Side-chain replacements in a minibinder against a Rhodobacterales glyoxalase-like domain protein

This site on the glyoxalase-like domain-containing protein from Rhodobacterales poses a mixed chemical problem. A strand offers backbone groups for hydrogen bonding, while a neighboring helix and loops set hydrophobic side chains among charged ones. A binder has to cover the greasy surface and compensate any polar group it takes out of water.

Target sequence: MLTLDHIALACTDLAASADLLSQMIGAPLQTGGQHPRYGTHNVLLGMGDIYLELIARDPDAAQTGRPTWFGLDHFTGPMRPANWICRTDDLGAERAKMPVDPGPAVPLTRGDLVWDITVPDDGSLPLDGGVPTLIQWAAGTRHPVDRLPDSTCRLQHWTVHHPQAQMLQNTLPLVDHRVQFVAGPARFAMTLQTPRGIVTL

Starting binder, 73 residues: MAEIKLDMPEEELAEVILKIIEKLYEAGRKGVEDPIEQIGIFLENNKDSLSEEHRKKLNEAFEKLVKKHEEMQ

Backbone model:
């Protein structure tokens, strides 16, 4: 069984995009951190049972020669929805149920956060984003939603557009009324309820 | 590119759109994207939620940004 853990927007300039997003939604974003292994940095938004990650390649990160993650090696253009992450209590078991392998489990830490996360060796998104990234938080880890301020924003819809949308809807072990699958070229869209009203990206 | 759509009370929507236009211009002026094109797409995506009075006001603000941009080139 998978549970929606968080969603990701990608951008090329984190500070400028965070300012823009904050203006659209009417709420401040929170400092996140860095991912030295993958050369990215992020800011965060608490949204009740899930959170939003705004993520970009970190221009100050050391060059590692390693691919990034979340397909960010190939990301260009304006800020937009770019990935979704589902949590499980048994990463190995849920990884084996996926219609394509979402990648090997990678142990990561950031501060007192400890988790395992699936990352393909080439940094791509599994099945062009139709299969979510899987995460398993270490026992005793205080989840980000329990420490982030509540922005009062809520995910209304997360739409996975995909040529194999019906197969994904029928196969993925996720039950969440906010998540929708629509046939078409691979992309994501989201609708947020915010203090300013409804925002769609 | 990004399909930003705002569904807010009209009185607040016009003010929010003006703030977003300035942020899009600032971000695009420093980047490789054409800020005028991106603002135009954003305004077109949100025009149906606005009264004719607010559409006219925002189009006038946009025209001023276009002139400012051309003078800075």
């Amino acid at each position: 069984m998978l549970t929606l853990d968080h969603i990701a927007l990608a951008c090329t300039d984190l500070a400028a995009s965070a300012d823009l997003l904050s203006q659209m939604i009417g709420a401040p974003l929170q400092t996140g951190g860095q991912h030295p292994r993958y050369g990215t940095h992020n800011v965060l938004l608490g949204m009740g049972d899930i959170y939003l990650e705004l993520i970009a390649r970190d221009p100050d990160a050391a060059q590692t020669g390693r691919p990034t993650w979340f397909g960010l090696d190939h990301f260009t253009g304006p800020m937009r929805p770019a990935n979704w992450i589902c949590r499980t209590d048994d990463l190995g078991a849920e990884r084996a149920k996926m219609p394509v392998d979402p990648g090997p489990a990678v142990p990561l830490t950031r501060g007192d956060l400890v988790w395992d996360i699936t990352v393909p060796d080439d940094g791509s998104l599994p099945l062009d984003g139709g299969v979510p990234t899987l995460i398993q938080w270490a026992a005793g880890t205080r989840h980000p939603v329990d420490r982030l301020p509540d922005s009062t924003c809520r995910l209304q819809h997360w739409t996975v557009h995909h040529p194999q949308a019906q197969m994904l809807q029928n196969t993925l072990p996720l039950v969440d009324h906010r998540v929708q699958f629509v046939a078409g070229p691979a992309r994501f869209a989201m609708t947020l309820q915010t203090p300013r009203g409804i925002v769609t990206l | 590119m990004a399909e930003i759509k705002l569904d807010m009370p009209e009185e607040e929507l016009a003010e929010v759109i003006l703030k977003i236009i300035e942020k899009l211009y600032e971000a695009g002026r420093k980047g490789v994207e054409d800020p005028i094109e991106q603002i135009g797409i954003f305004l077109e995506n949100n025009k149906d939620s606005l009264s004719e009075e607010h559409r006219k006001k925002l189009n006038e603000a946009f025209e001023k940004l276009v002139k400012k941009h051309e003078e800075m080139q």

All structures here are modeled, so every effect on binding is a prediction rather than a measurement. Each variant is made from the running best and compared with it, beginning with the starting design.

L6V is predicted to bind more weakly. L6 sits in the binder's short strand and rests against target V199. The variant has no reliable bound pose, so its contacts cannot be read, but valine is shorter than leucine and may fail to reach the same surface.

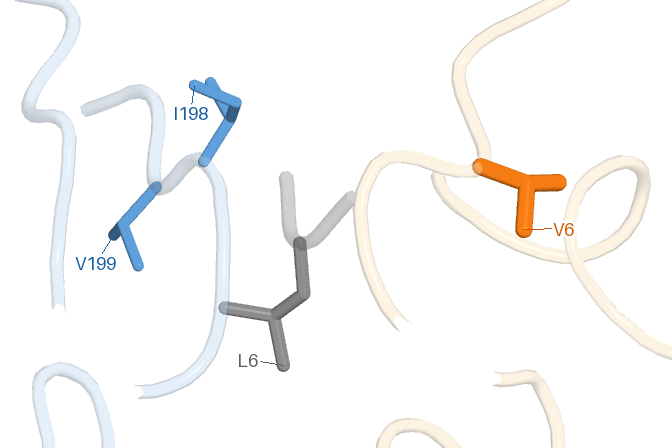
L6V overlaid on the earlier pose near target I198 and V199, with the old side chain gray, the new one orange and target residues blue. Each close-up shows one of several predicted models, with close polar atoms joined by dashes; a bond that most other predictions lack is treated as absent in the text.

K5S with V16I is disfavored by the calculation. Binder K5 makes a backbone hydrogen bond with target T200, and V16, in the binder's first helix, touches target R196. The pair cannot be placed with confidence, and neither replacement can be blamed separately.

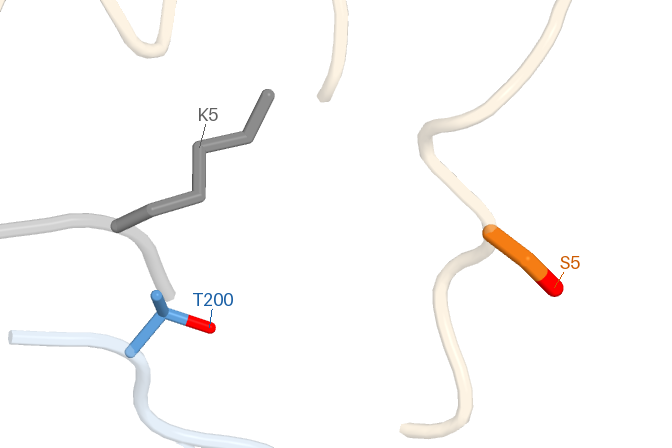
K5S overlaid on the earlier pose, beside target T200.

I20A is expected to reduce affinity. From the first helix, binder I20 lies against target L20 and M24. No dependable complex emerges with alanine, whose methyl group probably covers too little of this hydrophobic patch.

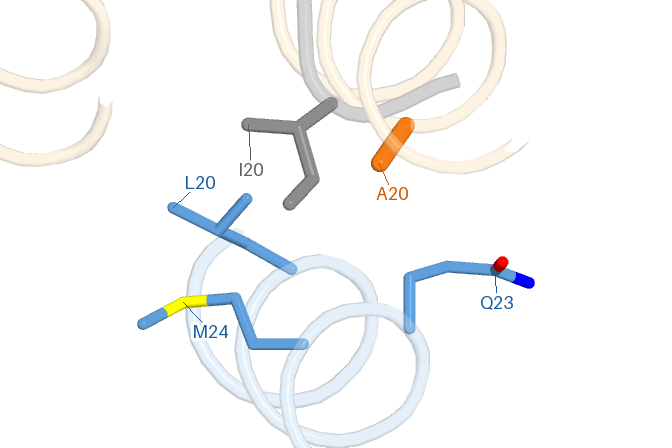
I20A with target L20, Q23 and M24.

D7N is predicted to weaken binding. Binder D7 lies against target I198 and pairs with it through the backbone. Asparagine keeps roughly the same shape without the charge, yet leaves the pose uncertain. The charge may matter, although the starting contacts do not show why.

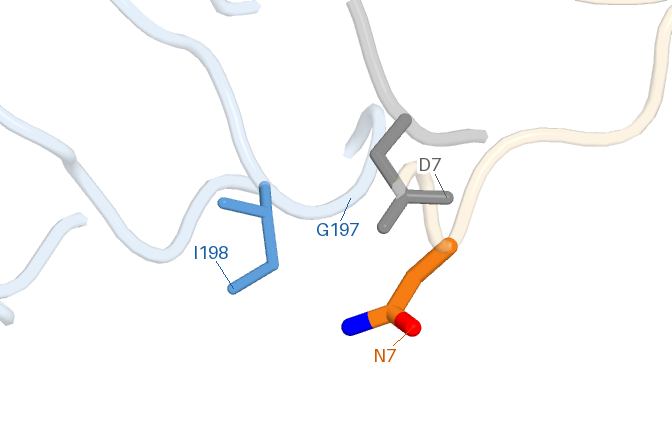
D7N with target G197 and I198.

The calculation disfavors I4F with E11K. Binder I4, in the loop before the strand, touches target M24, whereas E11 in the first helix has no lasting contact. That makes position 4 the more obvious suspect, but this variant gives no trustworthy pose and cannot separate the two effects.

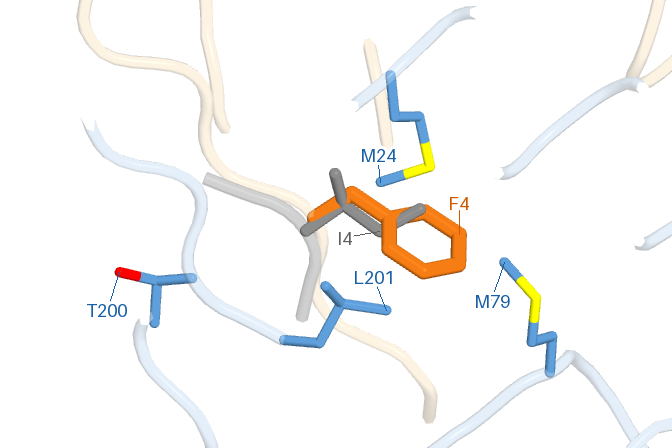
I4F with target M24, M79, T200 and L201.

K19H with E33G is expected to lower affinity. In the first helix, binder K19 sits near the like charge of target R196, and in the second, E33 touches target G77. Histidine might ease the repulsion while glycine loses a contact and loosens the helix, but without a settled pose that balance is a guess.

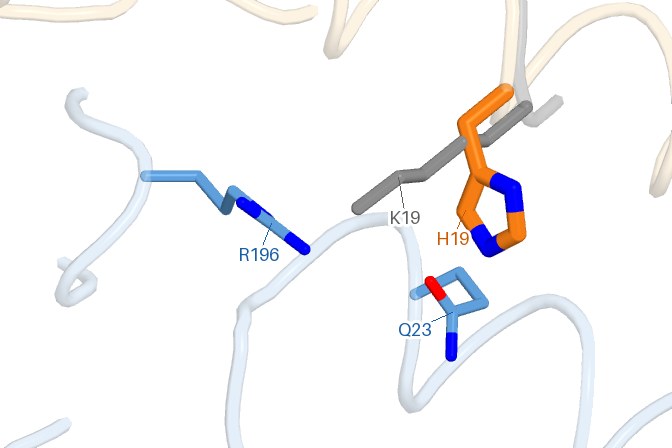
K19H with target Q23 and R196.

D7V is predicted to bind more weakly. Valine generally suits strands and could in principle keep the backbone bond to target I198, yet the binder finds no convincing placement. Together with D7N, this suggests that the aspartate side chain itself contributes.

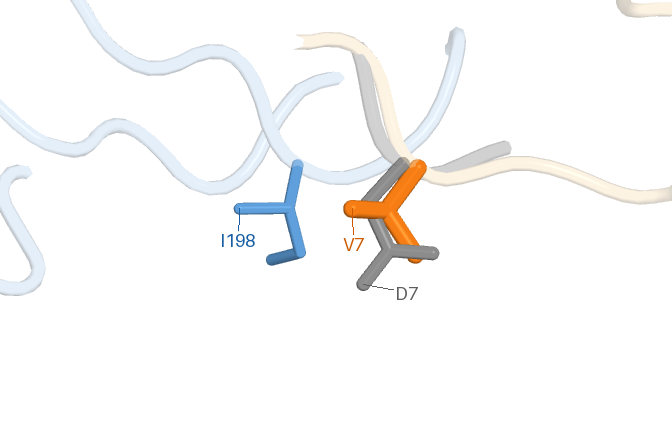
D7V beside target I198.

I20A with Y25R is disfavored. Binder Y25, in the first helix, makes no consistent target contact, while alanine again removes the bulk that met target L20 and M24. The pose is unresolved, and because I20A is already unfavorable alone, little can be said about the arginine.

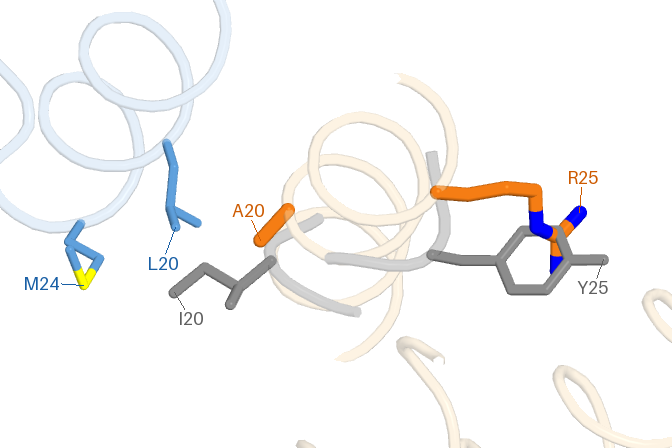
The I20A and Y25R variant overlaid on the earlier pose, with target L20 and M24.

Weaker binding is predicted for P9V with K23R. Binder P9 is a loop residue that grazes target R196. K23, in the first helix, lies against target D19 and Q23 and forms a salt bridge with the aspartate. Arginine keeps the charge with a different geometry, and valine frees the loop, so either could explain why no clear pose results.

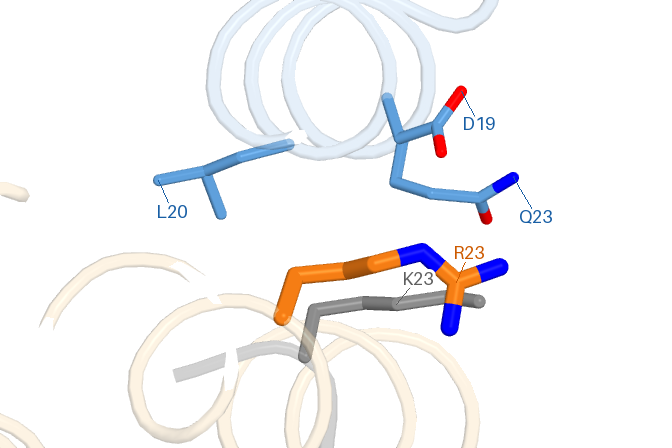
K23R with target D19, L20 and Q23.

K5T is expected to reduce affinity. The bond from binder K5 to target T200 uses only backbone atoms, and threonine is usually comfortable in a strand. Even so, the modeled complex becomes unreliable, which the contacts do not explain.

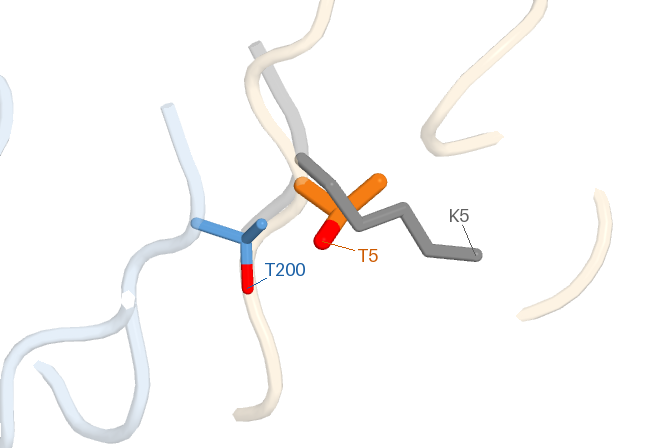
K5T beside target T200.

M8L with E70K is disfavored by the calculation. Binder M8, in the loop after the strand, leans on target R196, while E70 in the third helix has no steady partner on the target. Branched leucine may fit less well than flexible methionine, but the placement is uncertain and the charge reversal could also contribute.

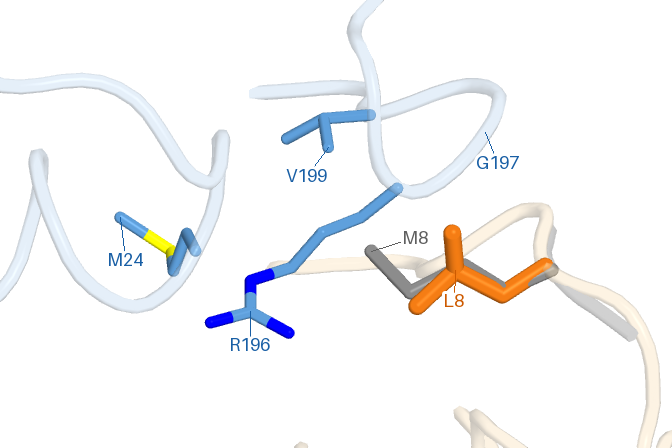
M8L overlaid on the earlier pose, with target M24, R196, G197 and V199.

I4F alone is predicted to bind more weakly, so this replacement is unfavorable even without E11K. No credible pose shows where the ring goes. It may simply fit poorly where isoleucine meets target M24.

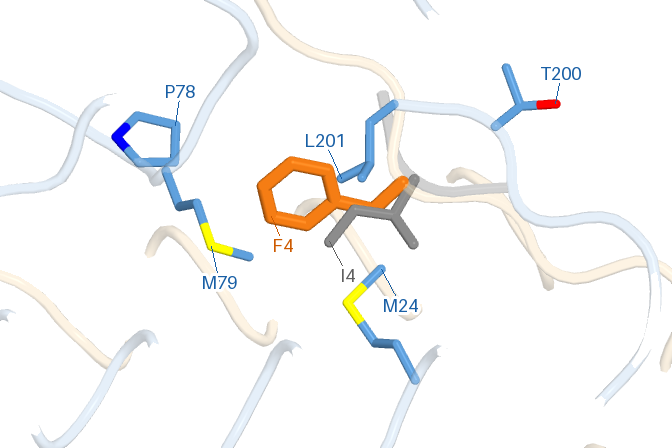
I4F with target M24, P78, M79, T200 and L201.

Reduced affinity is expected for I4S. Small, polar serine offers little to target M24, and the binding geometry is again undefined. With both a larger and a smaller residue disfavored, the starting design seems to prefer a medium aliphatic side chain here.

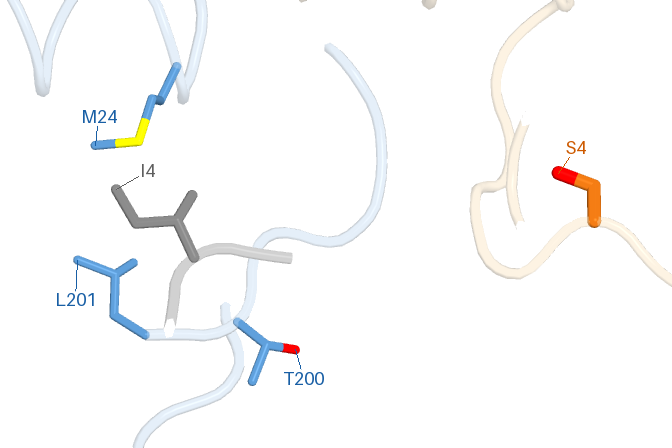
I4S overlaid on the earlier pose, with target M24, T200 and L201.

The calculation disfavors D7M with I20W. The pair removes the aspartate beside target I198 and puts a bulky indole at the position facing target L20 and M24. Either change could be responsible, and there is no secure pose to decide between them.

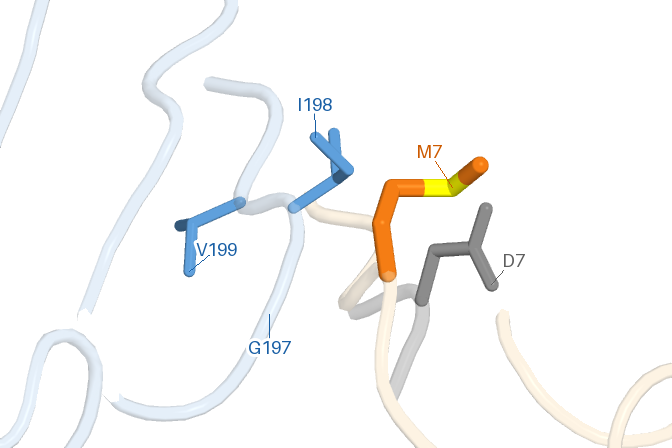
D7M overlaid on the earlier pose, with target G197, I198 and V199.

E12F leaves predicted binding about the same. At this position in the binder's first helix, glutamate and phenylalanine both only brush target R196, so the ring apparently finds little to cover. The salt bridge from binder K23 to target D19 disappears without an evident net cost. The starting design remains the running best.

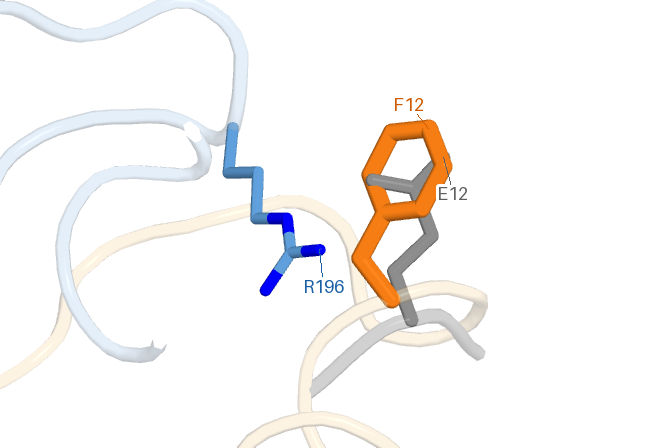
E12F beside target R196.

Q38F is predicted to bind far more tightly and becomes the running best. Binder Q38, in the second helix, has no persistent target contact, whereas F38 nestles against target L20, M24, P78, M79 and L201. These nonpolar residues come from a helix, a loop and a strand, and the likely reason for the gain is that a flat hydrophobic ring fills the pocket between them much better than a polar amide can.

Nearby, binder D34 gains a hydrogen bond to the backbone of target G77, and binder I39 meets target L20. Binder I4 loses its contact with target M24, which suggests that the second helix now carries more of the interface.

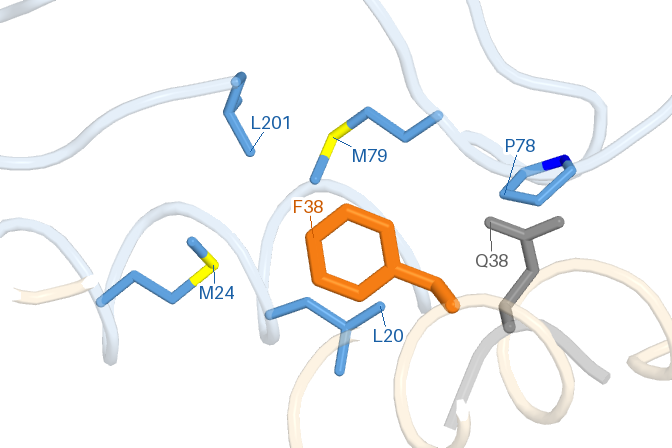
Q38F with the old binder overlaid on the new pose, among target L20, M24, P78, M79 and L201.

I20M with F42M, added to Q38F, is expected to enhance affinity, and both replacements are carried forward. In the Q38F design, binder I20 touches target L20 and Q23. Methionine keeps those contacts and also reaches target M24. In the second helix, binder F42 rests on that same M24, while M42 only skims it. Binder E12 also settles against target R196. A longer, flexible chain at position 20 may use room vacated by the ring at 42, but neither replacement is tested alone, so the credit belongs to the pair.

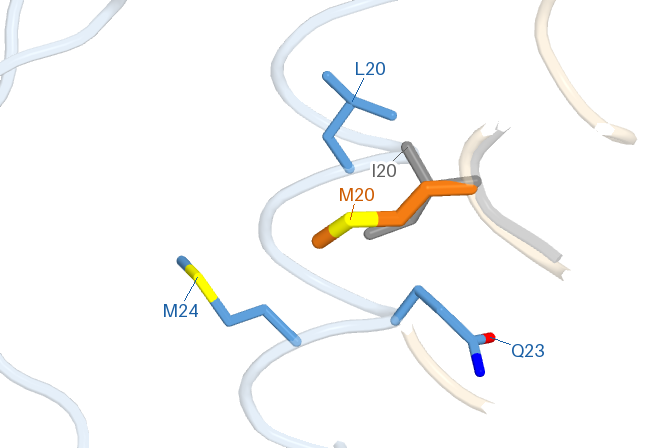
I20M with target L20, Q23 and M24.

D34A with M42G is expected to leave affinity essentially unchanged, so the running best stays as it is. Binder D34, in the second helix, touches target T12 and G77 and hydrogen bonds to both, while alanine retains only the contact with G77. Glycine at 42 gives up the faint contact with target M24. Elsewhere, binder I4 picks up target L201 and binder M20 loses target Q23. The hydrogen bonds may be worth little in competition with water, or the changes may offset one another.

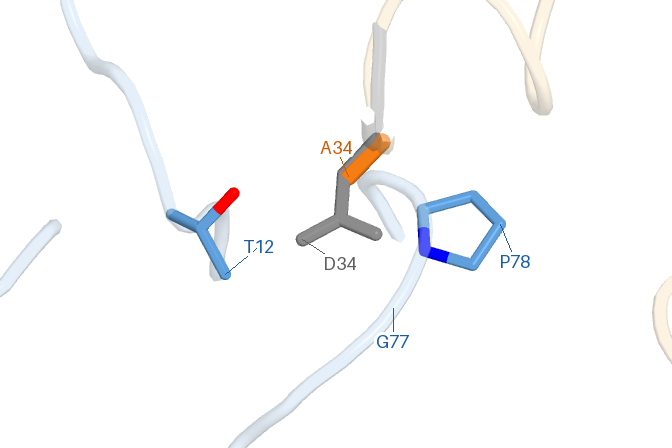
D34A with target T12, G77 and P78.

The best design overall carries Q38F, I20M and F42M, and is predicted to bind far more tightly than the start, with a confidently modeled interface.

Final sequence: MAEIKLDMPEEELAEVILKMIEKLYEAGRKGVEDPIEFIGIMLENNKDSLSEEHRKKLNEAFEKLVKKHEEMQ

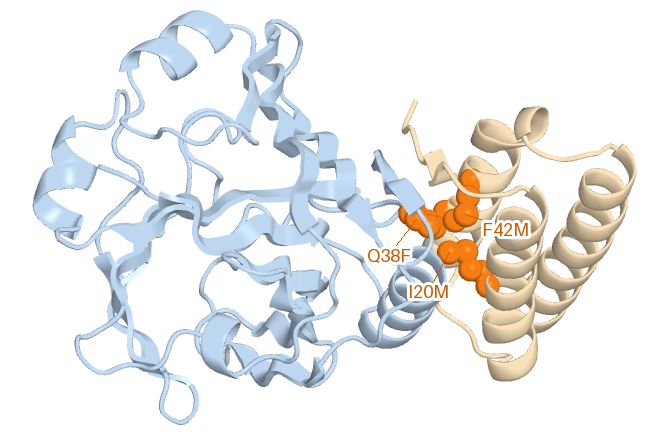
The final complex, with the target pale blue, the binder pale orange and the side chains that differ from the start as orange spheres.

Above all, the predictions favor phenylalanine at binder position 38, seated among target L20, M24, P78, M79 and L201. Around it they favor hydrophobic cover for the target helix, with methionine at binder position 20, tested together with methionine at 42, and with binder L24 and I39 against target L20. The other part of the modeled interface is the binder strand, where K5 and D7 pair with the backbone of target T200 and I198, and L6 meets target M24 and V199. At the rim, binder E12 and R29 form salt bridges with target R196 and D13, though their individual worth is not established.

The changes to avoid, according to the calculation, are shrinking binder L6 or the side chain at 20, replacing D7 with asparagine or valine, putting threonine at 5, and putting phenylalanine or serine at 4. Those preferences come from the starting design and could differ once F38 is present. The favored binder keeps its strand paired with the target's and fills the adjacent hydrophobic pocket with an aromatic ring surrounded by nonpolar side chains.